The starting design is a 123-residue nanobody modelled against a P27-family phage terminase small subunit from Peptoniphilaceae. It sits on a largely helical surface, with CDR3 lying across a hydrophobic patch and CDR1 and CDR2 at the edges. All structures and binding outcomes here come from computation, not measurement.

Target: MAKLKKETRIKKFIEKLKSFCKDLSEDEETLAMALIEEIAFMKITMEDLKEEVNLNGVITEMTQGEYSISRENPALKSYNTTVQRYNASIKQLDEFLNKNTDINNDEEDRLKSFLVKK

Starting nanobody: QVQLQESGGGLVQAGSSLRLACAATGSTFRIKSMGWYRQAPGKQRGMVAIITRGGTTDYADSVKGRFTISRDNAKNTVYLQMNSLKPEDTATYYCHASLHILVFLIPDAEAYWGQGTQVTVSS

The two are predicted to dock like this:
């Protein structure tokens, strides 16, 4: 299976997340873009770490002289740490985007009033 | 709470079109996105299309260019226009509503689901 370069995969995910930001002000978009770039890097890093674990297993051999020592695959620990940060950052972005929906709650109440039959 | 009612499924020949509808009732003001998921026998449920309250859409790659999701804000209803249907589109289609704009990235702890409508595409 052909694998896209990491930079290309990051750029594609950034473009996807940017599509959810079209109603933001310039200042809000600037803040969102910093978070989006961090999220996209973490997303692609997680995919690569997960692939490494799937290929090599959760336990790996480390050679020390004539002996091998079984240890946890370091990519698994890195994956778990990155997942935690990614999830927190995604929630932050979702909350940031939801502020426009709070304004839309007021408009929804207005629409309900408007739809009362004459 | 939110209740979702689907309609529009059926049996059609390949190349045909169908339009699914999902009406949301109840405490809908907190719903940030709605969409459609589908599940074929023996497969996991997967996203087909979503639309946010602000109108942003996302589609599974397998349906891009053939399916169009749209929203009628006055009726709290989302529609899925399915064109150029293929036998691999055969599935139970579930309406989905979420408290999250980034629904495809956030675990679905408080999502609402419809009961499903069958779409069967014969060759």
């Amino acid at each position: 299976m052909a694998k896209l370069k990491k930079e290309t995969r990051i750029k594609k995910f950034i473009e996807k997340l940017k599509s959810f930001c079209k109603d933001l002000s310039e200042d809000e978009e600037t803040l969102a873009m910093a978070l989006i770039e961090e999220i996209a890097f973490m997303k692609i890093t997680m995919e690569d770490l997960k692939e490494e674990v799937n290929l090599n297993g959760v336990i790996t051999e480390m050679t020390q002289g004539e002996y091998s020592i079984s240890r946890e695959n370091p990519a698994l620990k890195s994956y778990n740490t990155t997942v935690q940060r990614y999830n927190a950052s995604i929630k932050q972005l979702d909350e940031f985007l939801n502020k426009n929906t709070d304004i839309n709650n007021d408009e929804e109440d207005r629409l309900k009033s408007f739809l009362v039959k004459k | 709470q939110v209740q979702l009612q689907e309609s529009g499924g059926g049996l059609v020949q390949a190349g045909s079109s169908l339009r699914l509808a999902c009406a949301a009732t109840g405490s809908t003001f907190r719903i940030k996105s709605m969409g459609w998921y589908r599940q074929a026998p023996g497969k996991q449920r997967g996203m087909v299309a979503i639309i946010t309250r602000g109108g942003t859409t996302d589609y599974a790659d397998s349906v891009k260019g053939r399916f169009t999701i749209s929203r009628d804000n006055a009726k709290n209803t989302v529609y899925l226009q399915m064109n150029s249907l293929k036998p691999e589109d055969t599935a139970t289609y579930y309406c989905h509503a979420s408290l999250h704009i980034l629904v495809f990235l956030i675990p679905d702890a408080e999502a609402y689901w419809g009961q499903g409508t069958q779409v069967t595409v014969s060759s």

Residues are numbered sequentially along each chain, not by an antibody scheme. Every substitution is in the binder, and each design is built on the running best, initially the starting design.

## Design 1: positions 56 and 106

Q: Binder T56 touches target S19 and F20 and hydrogen-bonds to the S19 backbone, while binder I106 rests on target I90. With T to W at position 56 and I to T at position 106, is binding expected to hold, rise or fall?

A: It is likely to fall, and no reliable pose emerges. Tryptophan may crowd the site, or threonine may be too polar for target I90.

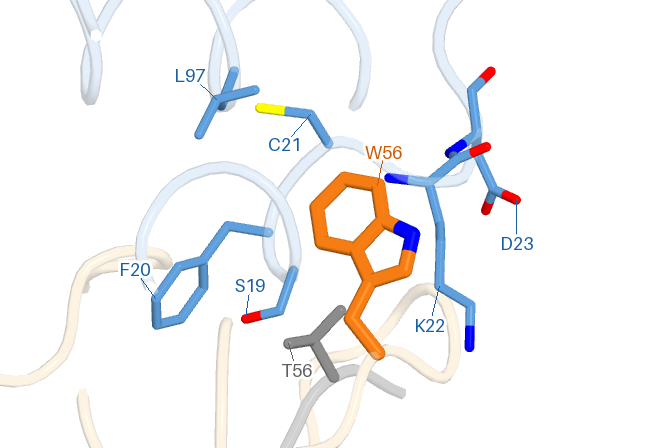
T to W at position 56 near target S19 and F20, with the old side chain gray, the new one orange and target residues blue. The close-ups each come from a single predicted structure, whose polar contacts are dashed; only those that persist from model to model count as bonds in the text.

## Design 2: positions 55 and 102

Q: Binder G55 grazes target K22. Binder L102 nestles among target F20, L93, D94 and L97, with a backbone hydrogen bond to D94. Would G to I at position 55 plus L to F at position 102 make a poorer binder?

A: Yes, predicted binding is poorer, and the placement is uncertain. Both substitutions add bulk, and either might not fit.

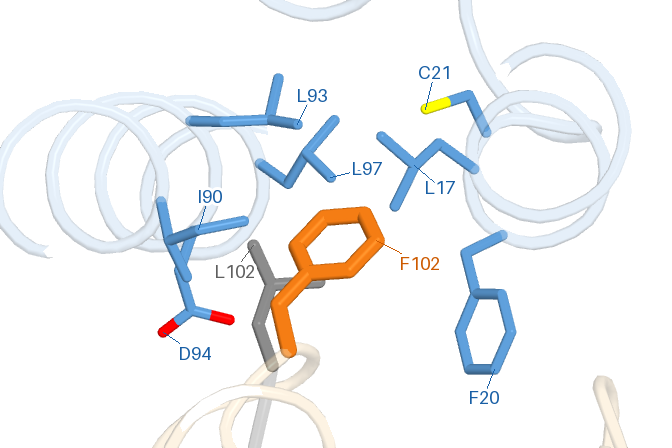
L to F at position 102, with target F20, L93, D94 and L97.

## Design 3: position 102

Q: I'm considering L to K at position 102 alone, in that same pocket. Is predicted binding better or worse?

A: Worse, with no dependable pose. Although target D94 is nearby, the pocket is mostly hydrophobic, and burying a charge there is probably costly.

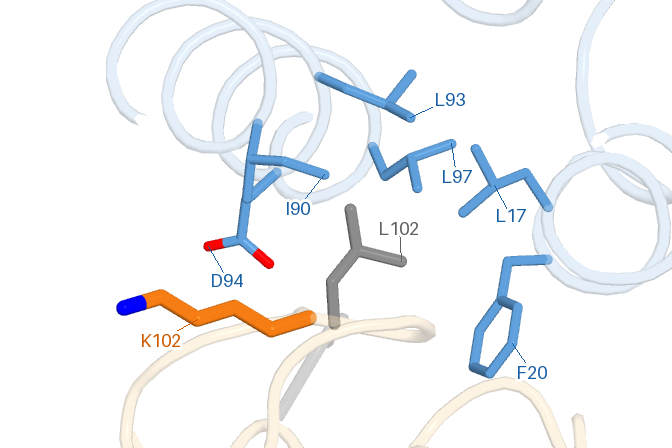
L to K at position 102, overlaid on the earlier pose, with target F20, L93, D94 and L97.

## Design 4: position 58

Q: Binder D58 forms a salt bridge with target K16. Imagine only D to E at position 58. How would affinity compare?

A: Predicted affinity is much higher, and this becomes the running best. E58 keeps the salt bridge and also lies against target K16, though binder I50 leaves target F20. The extra methylene plausibly lets the charges pair more comfortably while adding surface contact.

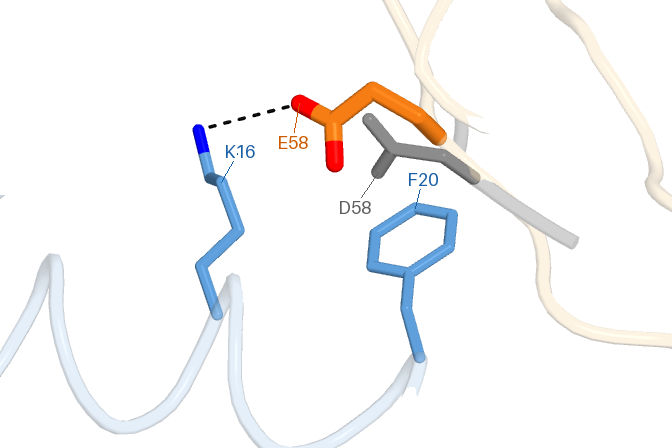
D to E at position 58, with target K16 and F20.

## Design 5: positions 32 and 105

Q: Binder K32 leans on target N98, and binder L105 on target F13 and I90. Should we expect K to Y at position 32 with L to G at position 105 to keep, gain or lose binding?

A: A large loss is likely, and the model finds no convincing pose. Glycine removes a hydrophobic side chain and loosens the loop, though the tyrosine could share the blame.

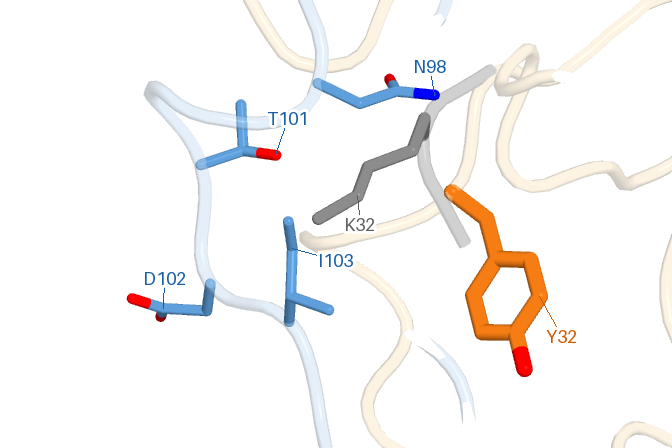
K to Y at position 32, overlaid on the earlier pose, with target N98, T101 and D102.

## Design 6: position 30

Q: Binder R30 has no lasting contact with the target. Suppose we make R to N at position 30. Would binding suffer?

A: No, it is predicted to be about as good as before. N30 makes no lasting contact either, so this side chain seems to matter little. The running best stays.

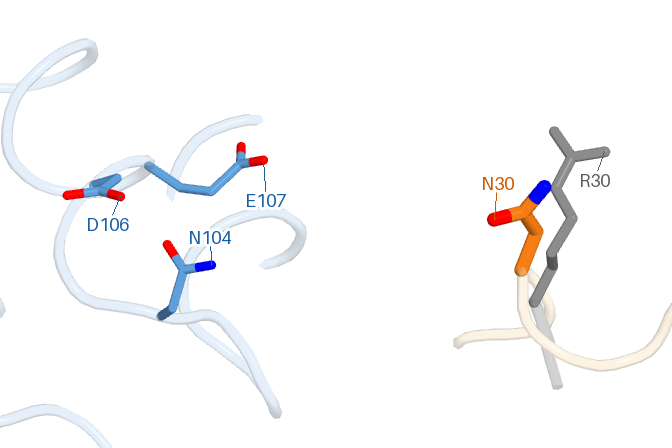
R to N at position 30, with target N104, D106 and E107.

## Design 7: positions 101 and 102

Q: Binder I101 touches target F20, L97 and N98. Like its pocket-filling neighbour L102, it makes a backbone hydrogen bond to target D94. Is I to L at position 101 with L to T at position 102 better or worse?

A: Far worse in the prediction, with no settled pose. Threonine probably underfills the pocket, but reshaping position 101 may also hurt.

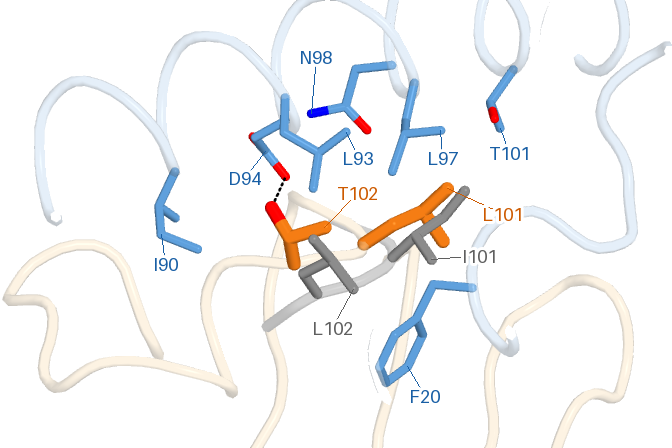
I to L at position 101 and L to T at position 102, with target F20, D94 and L97.

## Design 8: positions 30 and 105

Q: Binder R30 lies off the interface, while binder L105 touches target F13 and I90. What happens to affinity with R to G at position 30 and L to F at position 105?

A: It is predicted to rise, and both substitutions join the running best. F105 contacts target F13, K16, L17, F20 and I90, and its backbone hydrogen-bonds to target Y86. Binder K32, L102 and I106 pick up target D102, I90 and K91 respectively, while binder F104 leaves target F20. G30 makes no steady contact, so a better-filled patch is the likelier explanation, though neither substitution is tested alone.

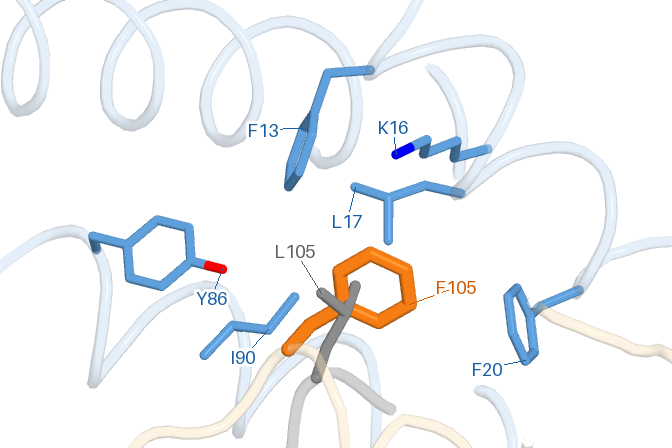
L to F at position 105, with target F13, K16, L17, F20, Y86 and I90.

## Design 9: positions 104 and 107

Q: Binder F104 now lacks a steady contact, and binder P107 sits against target Y86 and N87. Is F to L at position 104 with P to V at position 107 expected to keep, gain or lose binding?

A: A gain is likely, and both are carried forward. L104 only brushes target F20. V107 rests on target V83 and Y86 and makes a backbone hydrogen bond to target N87. Binder L102 reaches target L17, while binder K32 and I106 lose packing on target D102 and D94 respectively. Valine has a backbone NH that proline lacks, which may help, but the credit belongs to the pair.

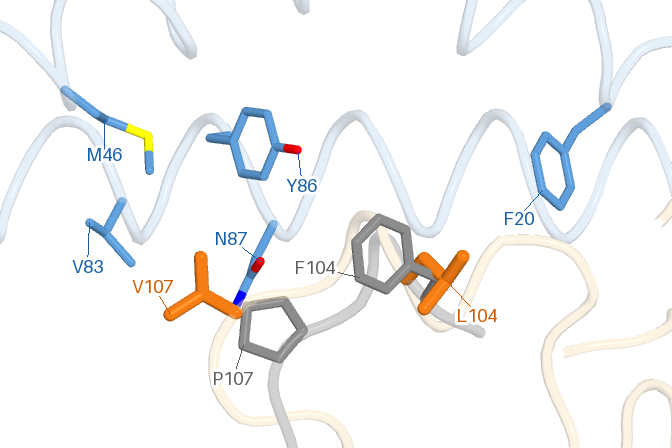
P to V at position 107 and F to L at position 104, with target F20, V83, Y86 and N87.

## Design 10: position 105

Q: Binder F105 spans target F13, K16, L17, F20 and I90. Would F to I at position 105 make a poorer binder?

A: Yes, a far poorer one by prediction, with no trustworthy pose. Being hydrophobic is apparently not enough. Isoleucine is shorter than phenylalanine and, unlike the original leucine, branches next to the backbone, which may suit this site badly.

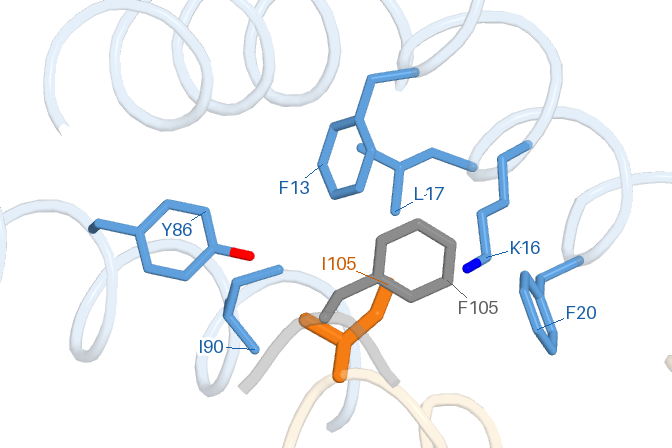
F to I at position 105, with target F13, L17, F20 and I90.

## Design 11: positions 32 and 105

Q: Binder K32 touches target N98 and forms a salt bridge with target D102, and binder F105 fills its patch. Would K to R at position 32 with F to Y at position 105 bind better or worse?

A: Neither: predicted binding is about the same, so the running best stands. R32 keeps target N98 and pairs with target D106 instead, as does binder R53. Binder F29 and I101 gain target R110 and F20 respectively. Y105 keeps the ring's contacts except target L17, which binder L102 also loses. Preserving the charge and the ring seems sufficient.

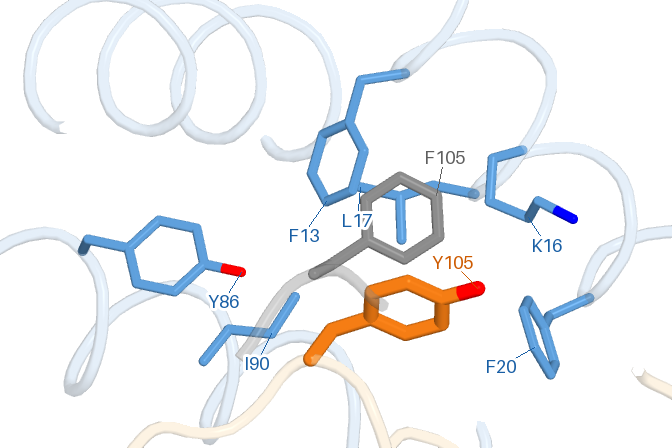
F to Y at position 105, with target F13, K16, F20 and I90.

## Design 12: positions 100 and 105

Q: Binder H100 rests on and hydrogen-bonds to target D94, and binder F105 covers the patch between target F13 and I90. How would affinity compare after H to D at position 100 and F to L at position 105?

A: Modelled affinity is much lower, and the pose shifts. D100 forms a salt bridge with target K91 but sits near the like-charged target D94. L105 loses target K16, L17 and F20, and binder K32, T52 and E58 also shed contacts. Repulsion and thinner packing may both contribute.

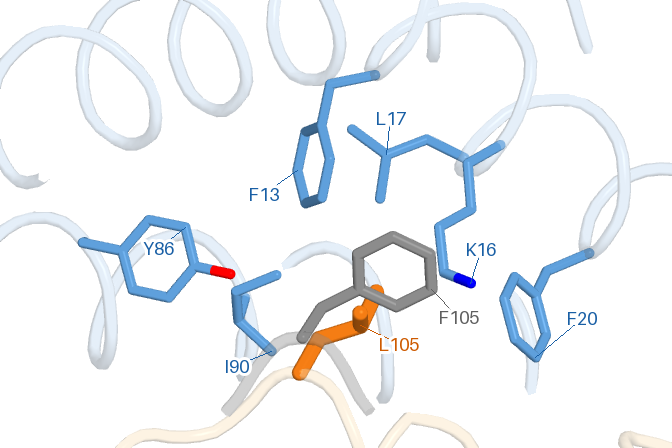
F to L at position 105, with target F13, K16, L17, F20 and I90.

## Design 13: positions 53 and 106

Q: Binder R53 has no regular partner, and binder I106 lies on target I90 and K91. Should R to K at position 53 with I to L at position 106 keep, gain or lose binding?

A: It is likely to keep it, and neither is adopted. K53 stays free, while L106 retains both contacts and adds target N87. This site appears to accept either aliphatic shape.

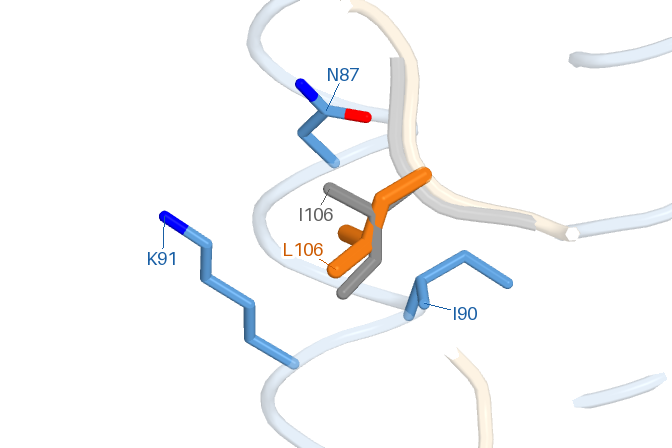
I to L at position 106, with target N87, I90 and K91.

## Design 14: position 55

Q: Binder G55 makes no steady contact in the running best. Would G to S at position 55 weaken binding?

A: No, predicted binding is about unchanged, and glycine stays. S55 also stays clear of the target, so there is probably room for a small side chain. Binder E58 picks up target F20 without evident benefit.

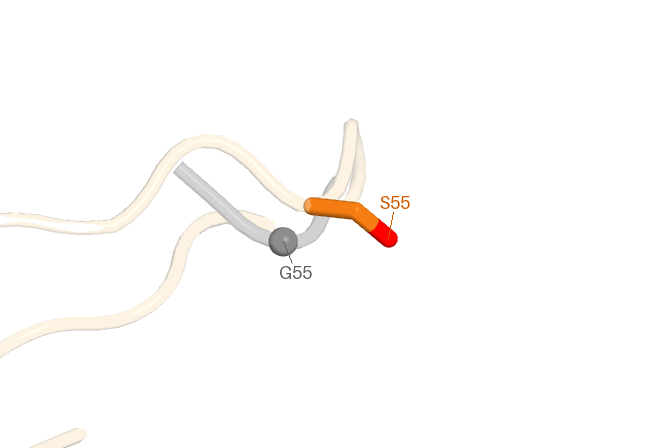
G to S at position 55, with no target residue close enough to draw.

## Design 15: positions 101 and 105

Q: Binder I101 touches target L97 and N98, its backbone bonded to target D94, and binder F105 occupies its patch. Is I to Y at position 101 with F to I at position 105 better or worse?

A: Predicted binding drops sharply, and the pose is unresolved. Isoleucine at 105 does this alone in design 10, so we learn little about the tyrosine.

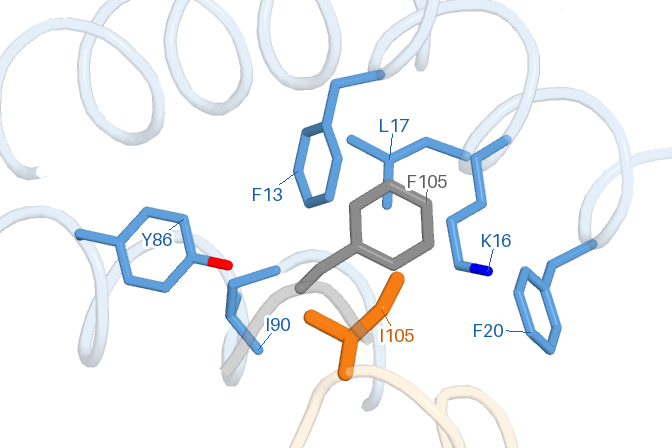
F to I at position 105, with target F13, L17, F20 and I90.

## Design 16: positions 100 and 102

Q: Binder H100 hydrogen-bonds to target D94, and binder L102 sits among target L17, F20, L93, D94 and L97. Imagine H to I at position 100 and L to I at position 102. How would affinity compare?

A: It is computed to be far lower, with no clear docking position. Isoleucine at 100 cannot make a side-chain hydrogen bond, and at 102 its branching may fit poorly. Either could be responsible.

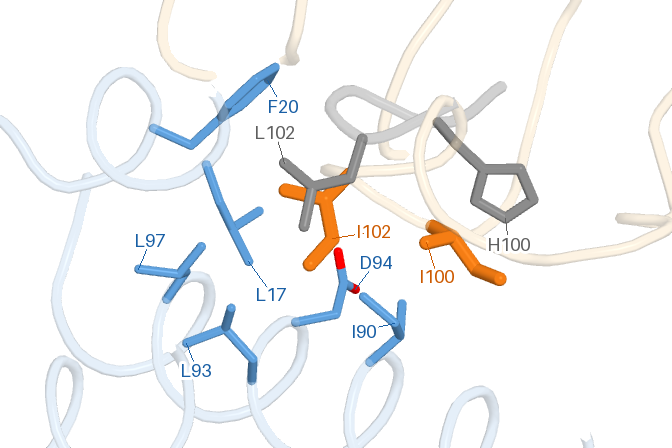
L to I at position 102 and H to I at position 100, with target F20, L93, D94 and L97.

## Design 17: positions 99 and 102

Q: Binder L99 skims target D94 and N98, while binder L102 fills its pocket. With L to I at position 99 and L to K at position 102, is binding expected to hold, rise or fall?

A: It is likely to fall steeply, again without a reliable pose. Lysine at 102 is unfavorable alone in design 3, making it the main suspect.

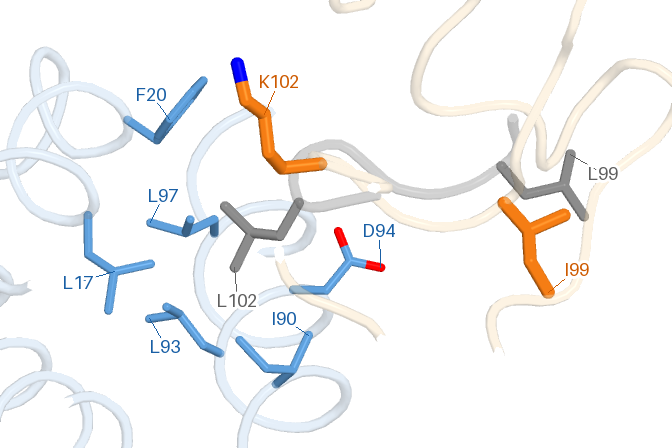
L to K at position 102 and L to I at position 99, with target F20, L93, D94 and L97.

## What this target wants

The overall best is design 9, predicted to bind far better than the start, with a confidently modelled interface. It carries R to G at position 30, D to E at position 58, F to L at position 104, L to F at position 105 and P to V at position 107.

Final nanobody: QVQLQESGGGLVQAGSSLRLACAATGSTFGIKSMGWYRQAPGKQRGMVAIITRGGTTEYADSVKGRFTISRDNAKNTVYLQMNSLKPEDTATYYCHASLHILVLFIVDAEAYWGQGTQVTVSS

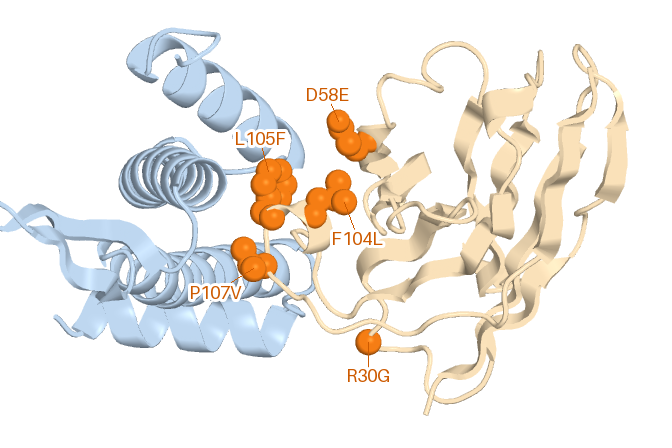
The final complex, with the target pale blue, the binder pale orange and side chains that differ from the start as orange spheres.

The predictions favor a hydrophobic CDR3 core: leucine at binder position 102, among target L17, F20, L93 and L97, and an aromatic ring at 105, between target F13 and I90. Binder I101, isoleucine or leucine at 106, and V107 extend that surface, with backbone hydrogen bonds from the loop to target D94, Y86 and N87.

Around the core, they favor glutamate at binder position 58 for target K16, and are consistent with keeping histidine at 100 for target D94 and a positive charge at 32. Binder T52 and T56 rest on target F20, while positions 30, 53 and 55 tolerate the modest changes tried.

The clearest things to avoid are lysine at 102 and isoleucine at 105. Other replacements at 100, 101 and 102, including an acid beside target D94, also fare poorly in the predictions, but only in paired substitutions, so those warnings are less certain.